The target was the bacterial large ribosomal subunit protein uL22.

Target sequence: MKAIANNIRISDKKLNVIAKIVRGMEAKKALDILRFMPNKGGFLMHKVLASAVANAIHNDMQELAGLTIGSVSVTKGIVYKRGNPISRGRSHPILKRTSNVTLELRVK

Starting antibody Fv, with heavy (HC) and light (LC) chains each numbered sequentially: VH: QVQLVQSGAEVRKPGASVKVSCKASGDTLKKSTISWVRQAPGQGLEWMGSIRPQRGLTAYAQKFQGRVTITADESTSTAYMELSSLRSEDTAIYYCARLELSIDSFDSWGKGTLVTVSS VL: DIQMTQSPSTLSASIGDRVTITCRASEGIYGFLAWYQQKPGKAPKLLIYKASNLHSGAPSRFSGSGSGTDFTLTISSLQPDDFATYYCQQNLTLSPTFGGGTKLEIK

Computed backbone of the complex, before any changes:
């Protein structure tokens, strides 16, 4: 009962803060808390959690009320490089970090 | 593209049973959840139950619990729905549908099987 | 069970109109909602998944919005092919439930 999201546009440091908040939480409670978080990390983690919940319900025939978050693993993903215009026709690289997240549910 | 081919129309008397088949193309059945949804004439859609053949898991709507049995045969890539103790109210079109987990929705439907229950 | 209430049950509209159909869940379903189109004698066809994502086989004039309990399906400019019955469906529970349908008719 898991969902994986690769190369989502947020740093692993920011996403790990969200992961610590929801780790071990009842899935329904985590859905409610993440839905109301006013930041990008909350929105992205909510999407991953929703996918894991969908898998648990429809793939493993579980009920939402019986699910808890068992693990949330966040690792560094691909780093996108973008040019930033500077004087004299040169550009400086701008690094856009991504993260990989694996969220795993368990039955209480 | 997933194709679901259902068995032909059935006529039954009250109290009998009917078994409808749904053949999935390729390996679709192995990694799929197959659901059965019926539609009485002039009415809406009603979910009856689902099967995940790979795990041997089934779920049934409470309304049909005890009357419906959903099975699958992975060797023939075919799901079955059997409804027993038929009543005139069971006259409906019976659809099979595949739930695509990545989109969490029924993205493929069979054409339906008309089951008529008449005395 | 989560009950799904669609409104209106019947809607008359003209080609070119902007059409909005609503669906309300009896409790929060976050975004676990799909929209289907059904023409007479045919199986339902998926239009929108996860409340707002357009399915690859659906025309771009269709859009979905909403979260929680209140959801809408919008057709930006109605075409002749769009006269059909539309169903919403929640899939947050093991027992997914459908709305009662909205029949879209030519005015």
């Amino acid at each position: 009962m898991k969902a994986i999201a690769n190369n989502i546009r947020i740093s692993d440091k920011k996403l790990n803060v969200i992961a610590k908040i929801v780790r071990g939480m009842e899935a329904k409670k985590a859905l409610d808390i993440l839905r109301f978080m006013p930041n990008k990390g909350g929105f992205l983690m909510h999407k991953v959690l929703a996918s894991a919940v969908a898998n648990a319900i429809h793939n493993d025939m579980q009920e939402l009320a019986g699910l808890t978050i068992g693990s949330v693993s966040v690792t560094k993903g691909i780093v996108y490089k973008r040019g930033n215009p500077i004087s004299r026709g040169r550009s400086h690289p701008i690094l856009k970090r991504t993260s990989n997240v694996t969220l795993e549910l368990r039955v209480k | 593209q997933v194709q679901l081919v259902q068995s032909g129309a059935e006529v039954r008397k009250p109290g009998a049973s009917v078994k409808v088949s749904c053949k999935a193309s390729g390996d679709t059945l192995k990694k799929s959840t197959i659901s059965w949804v019926r539609q009485a004439p002039g009415q809406g859609l009603e979910w009856m139950g689902s099967i995940r053949p790979q795990r041997g898991l089934t779920a049934y709507a409470q309304k049909f619990q005890g009357r419906v049995t959903i099975t699958a045969d992975e060797s023939t890539s075919t799901a079955y729905m059997e409804l027993s103790s038929l009543r005139s109210e069971d006259t409906a079109i019976y659809y099979c549908a595949r739930l695509e987990l990545s989109i969490d929705s029924f993205d493929s439907w069979g054409k339906g099987t008309l089951v008529t229950v008449s005395s | 069970d989560i009950q799904m209430t669609q409104s209106p049950s019947t809607l008359s509209a003209s080609i070119g109109d902007r059409v909005t159909i609503t669906c309300r869940a009896s409790e929060g379903i976050y975004g676990f909602l799909a929209w289907y189109q059904q023409k007479p004698g045919k199986a339902p066809k998926l239009l929108i998944y996860k409340a707002s994502n357009l399915h690859s086989g659906a025309p771009s004039r269709f859009s979905g919005s909403g979260s929680g309990t209140d959801f809408t399906l919008t057709i930006s400019s109605l075409q002749p092919d769009d006269f059909a019955t539309y169903y919403c469906q929640q899939n947050l529970t093991l027992s997914p439930t459908f709305g009662g349908g909205t029949k879209l008719e030519i005015k």

All structures were predicted, and every effect described rests on a model's scoring of the interface rather than on measurement.

The first variant, LC L92F, was far inferior to the starting design by the score. LC Leu92, in CDR-L3, had packed against Leu64 in a target loop, but with phenylalanine there the model could not place the antibody reliably. A rigid aromatic ring may have been too bulky for this leucine-to-leucine contact.

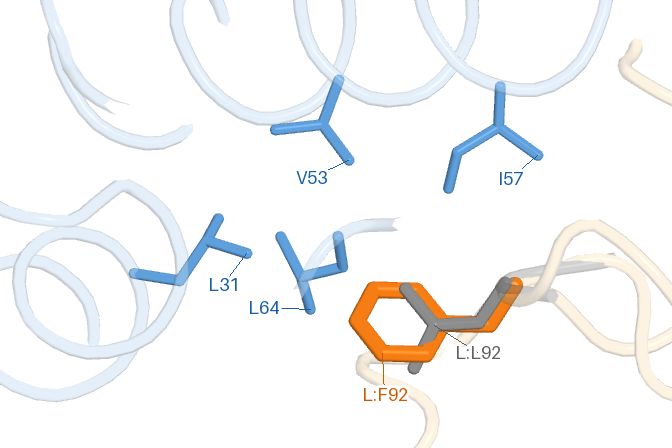
LC L92F is shown near target Leu31, Val53, Ile57 and Leu64, with the old side chain in gray, the new one in orange and target residues in blue. These views use one predicted model apiece and draw its polar contacts as dashes; the text counts only contacts that most of the models share.

LC L92M also brought a large predicted loss. The packing on target Leu64 gave way to an uncertain binding mode. Methionine is hydrophobic and close to leucine in volume, but longer and unbranched, which suggested that shape mattered here as well as size.

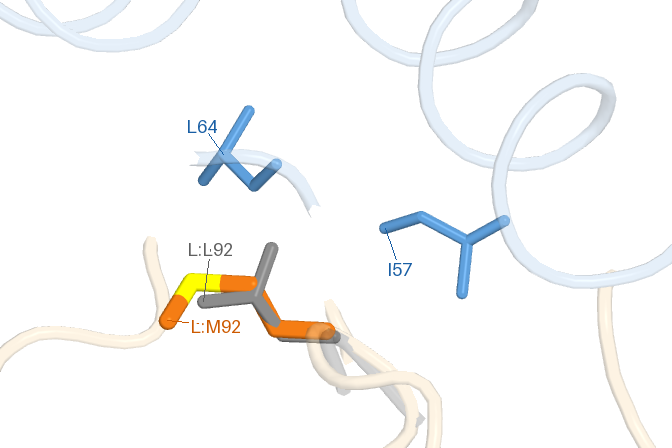
LC L92M is shown with target Ile57 and Leu64.

With LC L92Y, predicted affinity was much lower, and again no dependable complex emerged. Tyrosine put both a ring and a polar hydroxyl where leucine had met the nonpolar side chain of target Leu64, probably another poor fit. The starting design remained the parent sequence.

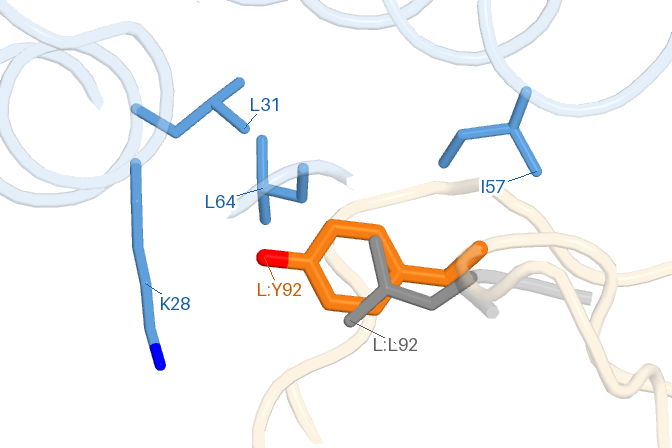
LC L92Y appears alongside target Lys28, Leu31, Ile57 and Leu64.

LC N91S outperformed the parent sequence in silico and was carried forward. LC Asn91, in CDR-L3, had hydrogen-bonded to target His58 through its backbone, so serine could keep that bond with a smaller side chain. Elsewhere, the framework residue LC Ser67 gained a hydrogen bond to target Arg35. The smaller residue may have let the light chain settle more favorably against the target helices.

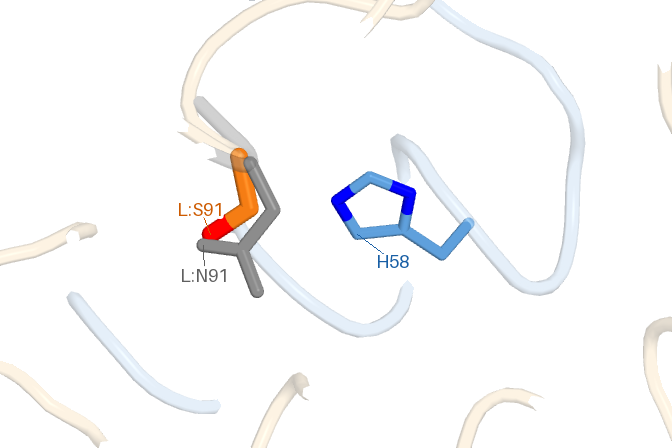
LC N91S is shown beside target His58.

HC S50F + LC L94I underperformed the new parent sequence by a wide margin in silico. HC Ser50, in CDR-H2, had only grazed target Met61, while LC Leu94, in CDR-L3, had packed on Met61 and Glu63 and made a backbone hydrogen bond to Glu63. The variant had no trustworthy pose. Either the added ring or isoleucine's branch close to the backbone could have disturbed the fit around this target loop.

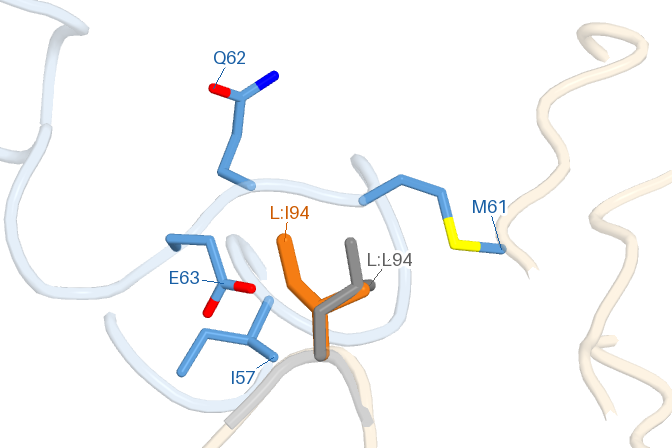
LC L94I is shown with target Ile57, Met61, Gln62 and Glu63, with the variant overlaid on the earlier design's pose.

For LC Y30K + LC L92Y, the predicted loss was large. LC Tyr30, in CDR-L1, had lain against target Leu31, Asp32 and Arg35 and hydrogen-bonded to Asp32. Lysine could in principle pair with that aspartate, but the model found no convincing arrangement. Since L92Y had already caused a large loss alone, the variant said little about lysine itself.

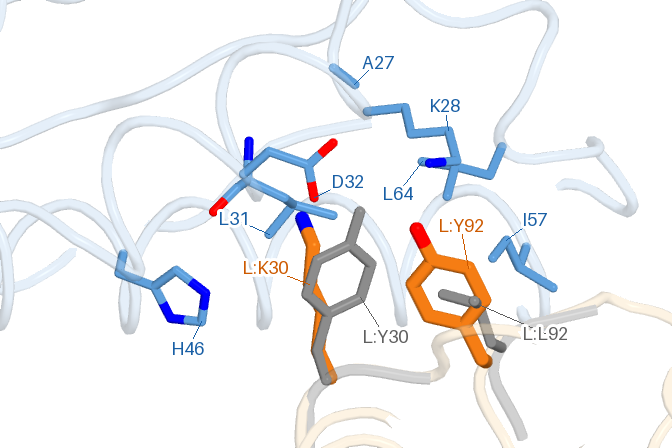
LC Y30K + LC L92Y is superposed on the earlier design's pose, with target Ala27, Lys28, Leu31, Asp32, His46, Ile57 and Leu64.

HC I51L + HC L101I scored about level with the parent sequence and was not retained. HC position 51, in CDR-H2, only brushed target Met61 with either residue. In CDR-H3, HC Leu101 had packed on target Asn59, and isoleucine extended this to Asn55 and His58. However, the bond from LC Ser67 to target Arg35 disappeared, possibly offsetting the broader packing.

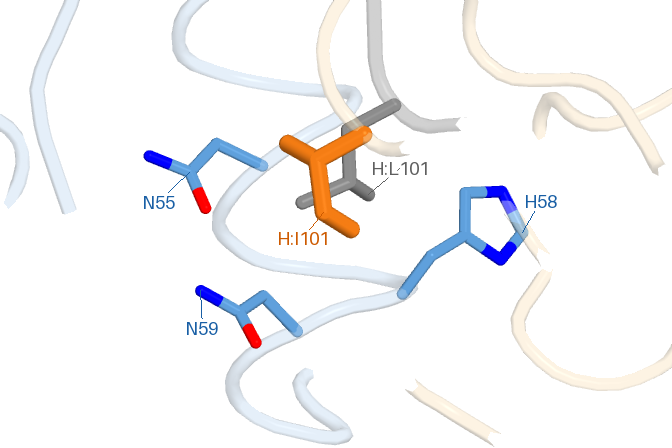
HC L101I is drawn with target Asn55, His58 and Asn59.

Predicted affinity was lower for HC R55N + LC F32M. HC Arg55, in CDR-H2, had formed a salt bridge with target Asp60, whereas the shorter, neutral asparagine made no lasting contact. LC Phe32, in CDR-L1, had covered target Ala50, Val53 and Ala54, a nonpolar helix surface well suited to a flat ring, and methionine reached only the first two. LC Ser67 also lost its bond to target Arg35. Both substitutions removed contacts, so either could have contributed.

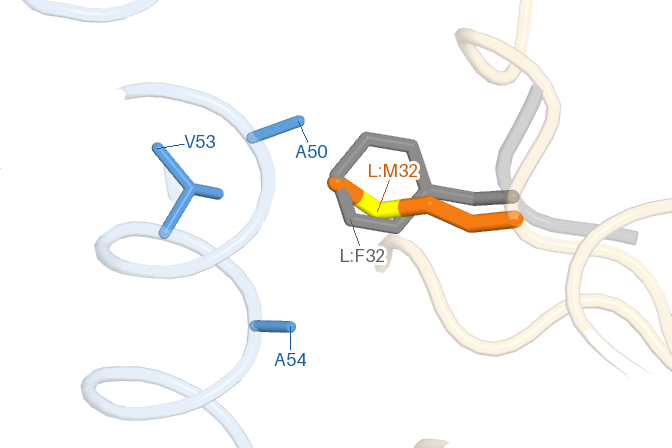
LC F32M is shown against target Ala50, Val53 and Ala54.

LC L94W was markedly inferior by the score. Tryptophan still packed on target Met61 but lost both the packing and the backbone hydrogen bond that leucine had made with Glu63. Farther away, HC Asp104 left target Ala54 and LC Ser67 no longer bonded to target Arg35. These scattered losses suggested that the large indole fitted poorly against the loop and shifted the wider interface.

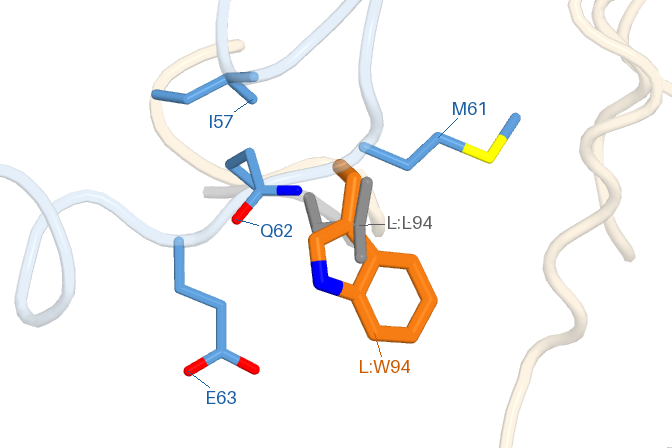
LC L94W is shown next to target Ile57, Met61, Gln62 and Glu63.

HC L57G + HC L101M fell far below the parent sequence in predicted affinity. HC Leu57, in CDR-H2, had packed on target Asp60 and Met61, and HC Leu101 on target Asn59, but the variant's placement was too uncertain to assign contacts. Glycine removed a hydrophobic side chain and probably loosened the loop, although its effect could not be separated from that of the methionine.

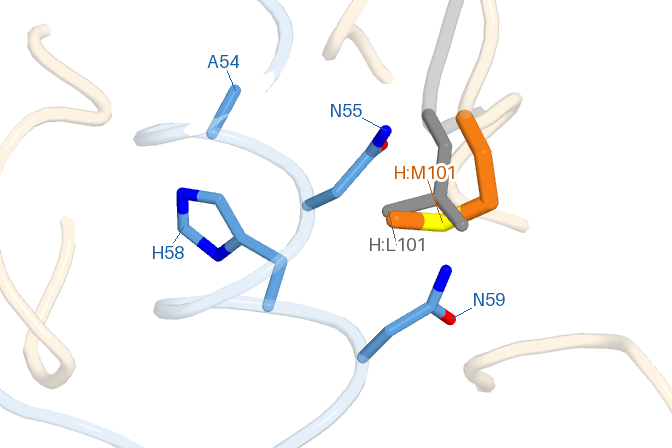
HC L101M appears with target Ala54, Asn55, His58 and Asn59.

A steep predicted loss also followed HC L57F + LC L94M, which the model could not dock with confidence. The two leucines had shared target Met61, with HC Leu57 also touching Asp60 and LC Leu94 also touching Glu63. Both replacements were hydrophobic, so nonpolar character alone appeared insufficient around this methionine. Which substitution mattered more was unresolved.

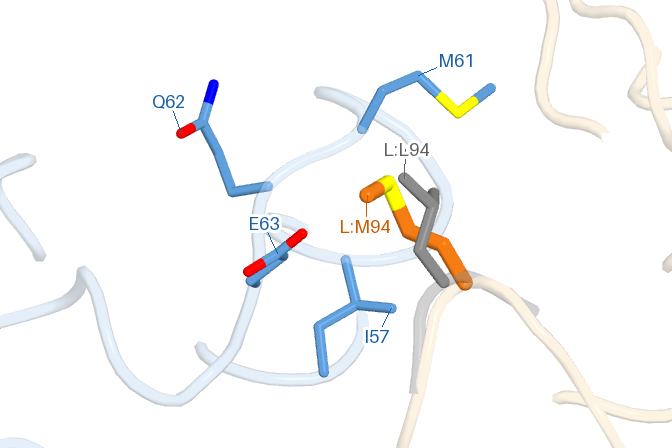
LC L94M is drawn with target Ile57, Met61, Gln62 and Glu63.

HC R55K + LC Y30V underperformed in silico. Lysine preserved the salt bridge to target Asp60, but valine kept only the Leu31 contact, giving up tyrosine's packing on target Asp32 and Arg35 and its hydrogen bond to Asp32. LC Phe32 lost target Val53, LC Leu94 lost its backbone bond to target Glu63, and HC Asp104 moved from target Ala54 to His58. A new salt bridge between LC Glu27 and target Lys28 did not compensate. The contacts pointed toward the missing tyrosine as the likelier cause, though neither substitution was tested alone.

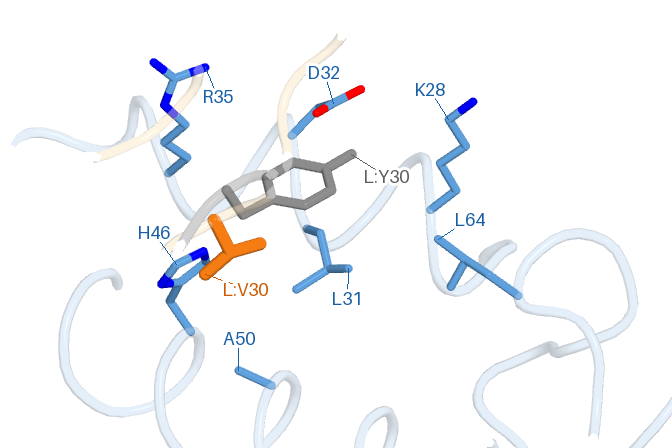
LC Y30V is shown among target Lys28, Leu31, Asp32, Arg35, His46, Ala50 and Leu64.

LC Y30L + LC L92W was far inferior to the parent sequence by the score and yielded no reliable structure of the complex. Leucine lacked the hydroxyl for bonding to target Asp32, while tryptophan placed a still larger ring at the contact with target Leu64. The result matched the earlier losses at LC position 92 without isolating either substitution.

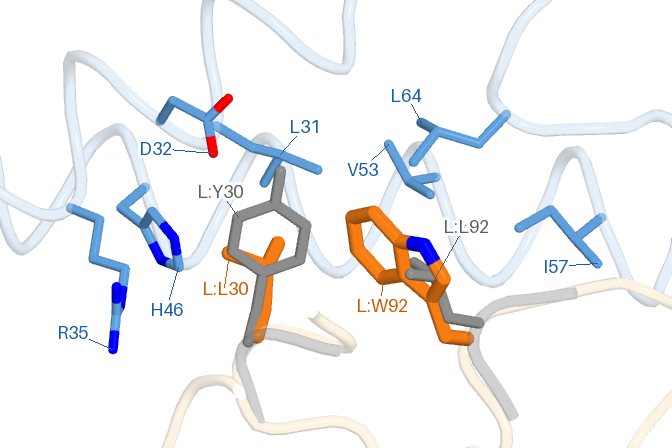
LC Y30L + LC L92W is laid onto the earlier design's pose, with target Leu31, Asp32, Arg35, His46, Val53, Ile57 and Leu64.

HC T33P gave a predicted gain and joined LC N91S in the parent sequence. HC Thr33, in CDR-H1, had hydrogen-bonded to the backbone of target His58, whereas proline made only glancing contact with that residue. Meanwhile, HC Arg55 gained packing on target Asn59. The local contacts did not explain the gain, though proline may have stiffened CDR-H1 in a useful conformation.

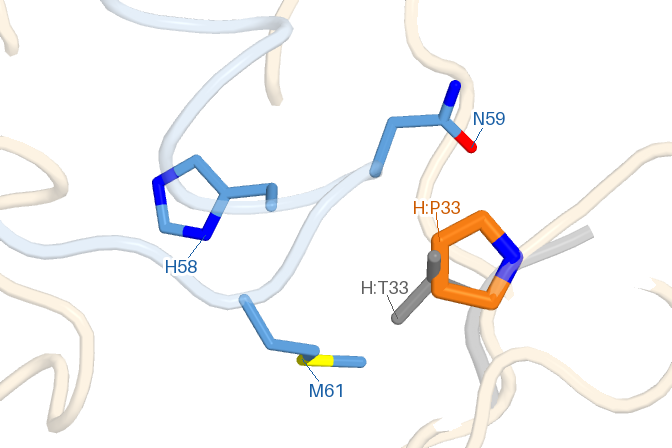
HC T33P is shown near target His58, Asn59 and Met61.

Predicted affinity was essentially unchanged by HC R52N, and the parent sequence kept its arginine. HC Arg52, in CDR-H2, had packed on target Asn59 and hydrogen-bonded to it. Asparagine dropped the packing but bonded to both the side chain and the backbone of Asn59. The exchange appeared even, suggesting that this neutral, polar partner needed hydrogen bonding more than a positive charge.

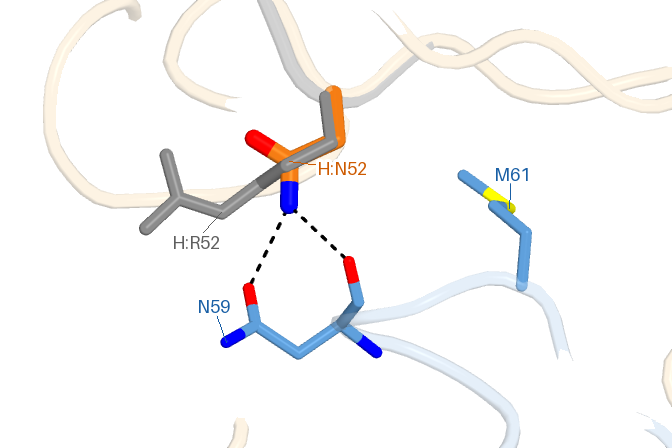
HC R52N is drawn with target Asn59 and Met61.

HC L99F + HC L101V was superior by the score, and both CDR-H3 substitutions were kept. Phenylalanine packed on target His58, as HC Leu99 had, but offered a flat aromatic face to the imidazole. HC Leu101 had touched target His58 and Asn59 in the parent sequence, while the shorter valine packed on Ala54 and Asn55, a turn earlier in the helix. HC Asp104 lost its contact with target Ala54, and LC Leu94 lost one with target Ile57. The pair may have fitted the helix better, but the gain could not be assigned to either alone.

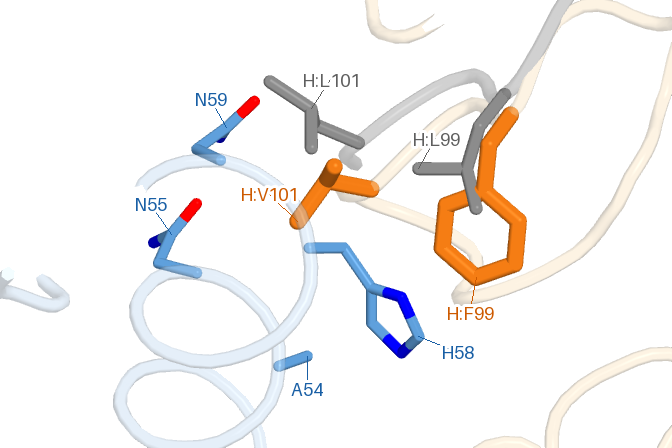
HC L99F + HC L101V is shown with target Ala54, Asn55, His58 and Asn59.

The best design overall carried HC T33P + HC L99F + HC L101V + LC N91S. It had a confidently modelled interface and far outperformed the starting design in silico.

Final sequence: VH: QVQLVQSGAEVRKPGASVKVSCKASGDTLKKSPISWVRQAPGQGLEWMGSIRPQRGLTAYAQKFQGRVTITADESTSTAYMELSSLRSEDTAIYYCARFEVSIDSFDSWGKGTLVTVSS VL: DIQMTQSPSTLSASIGDRVTITCRASEGIYGFLAWYQQKPGKAPKLLIYKASNLHSGAPSRFSGSGSGTDFTLTISSLQPDDFATYYCQQSLTLSPTFGGGTKLEIK

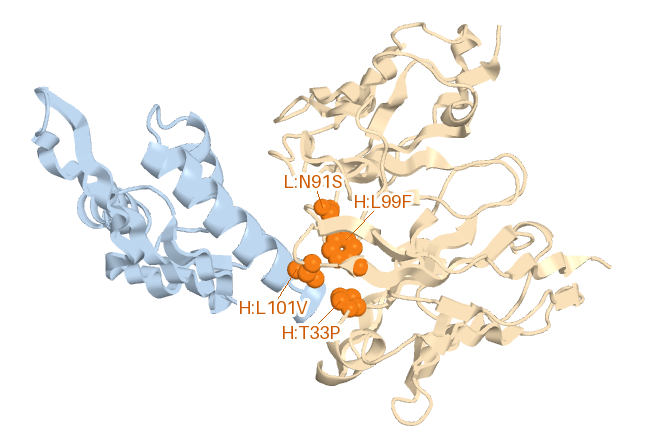
The whole final complex is shown with the target in pale blue, the binder in pale orange and side chains that differ from the start as orange spheres.

Taken together, the predictions favored a binder fitted closely to the target helix from Ala50 to Asp60 and the loop after it. Target His58 was met by HC Phe99 and a backbone hydrogen bond from LC position 91, where serine was preferred to asparagine. Target Ala50, Val53 and Ala54 took the ring of LC Phe32, with the compact HC Val101 on Ala54 and Asn55. Target Asn59 suited a hydrogen-bonding side chain at HC position 52, either arginine or asparagine, and Asp60 paired with a positive charge at HC position 55. Proline was favored over threonine at HC position 33, despite costing a hydrogen bond.

Around target Met61, Glu63 and Leu64, the predictions favored leucine at HC position 57 and LC positions 92 and 94. On the neighboring helix, LC Tyr30 supplied both packing across target Leu31, Asp32 and Arg35 and a hydrogen bond to Asp32, supported by LC Ser67 bonding to Arg35.

The clearest changes to avoid were aromatic residues or methionine at LC position 92 and tryptophan at LC position 94. Variants that replaced HC Leu57, LC Tyr30 or LC Phe32, neutralized HC Arg55 or enlarged HC Ser50 also had lower predicted affinity, although that evidence came only from paired substitutions.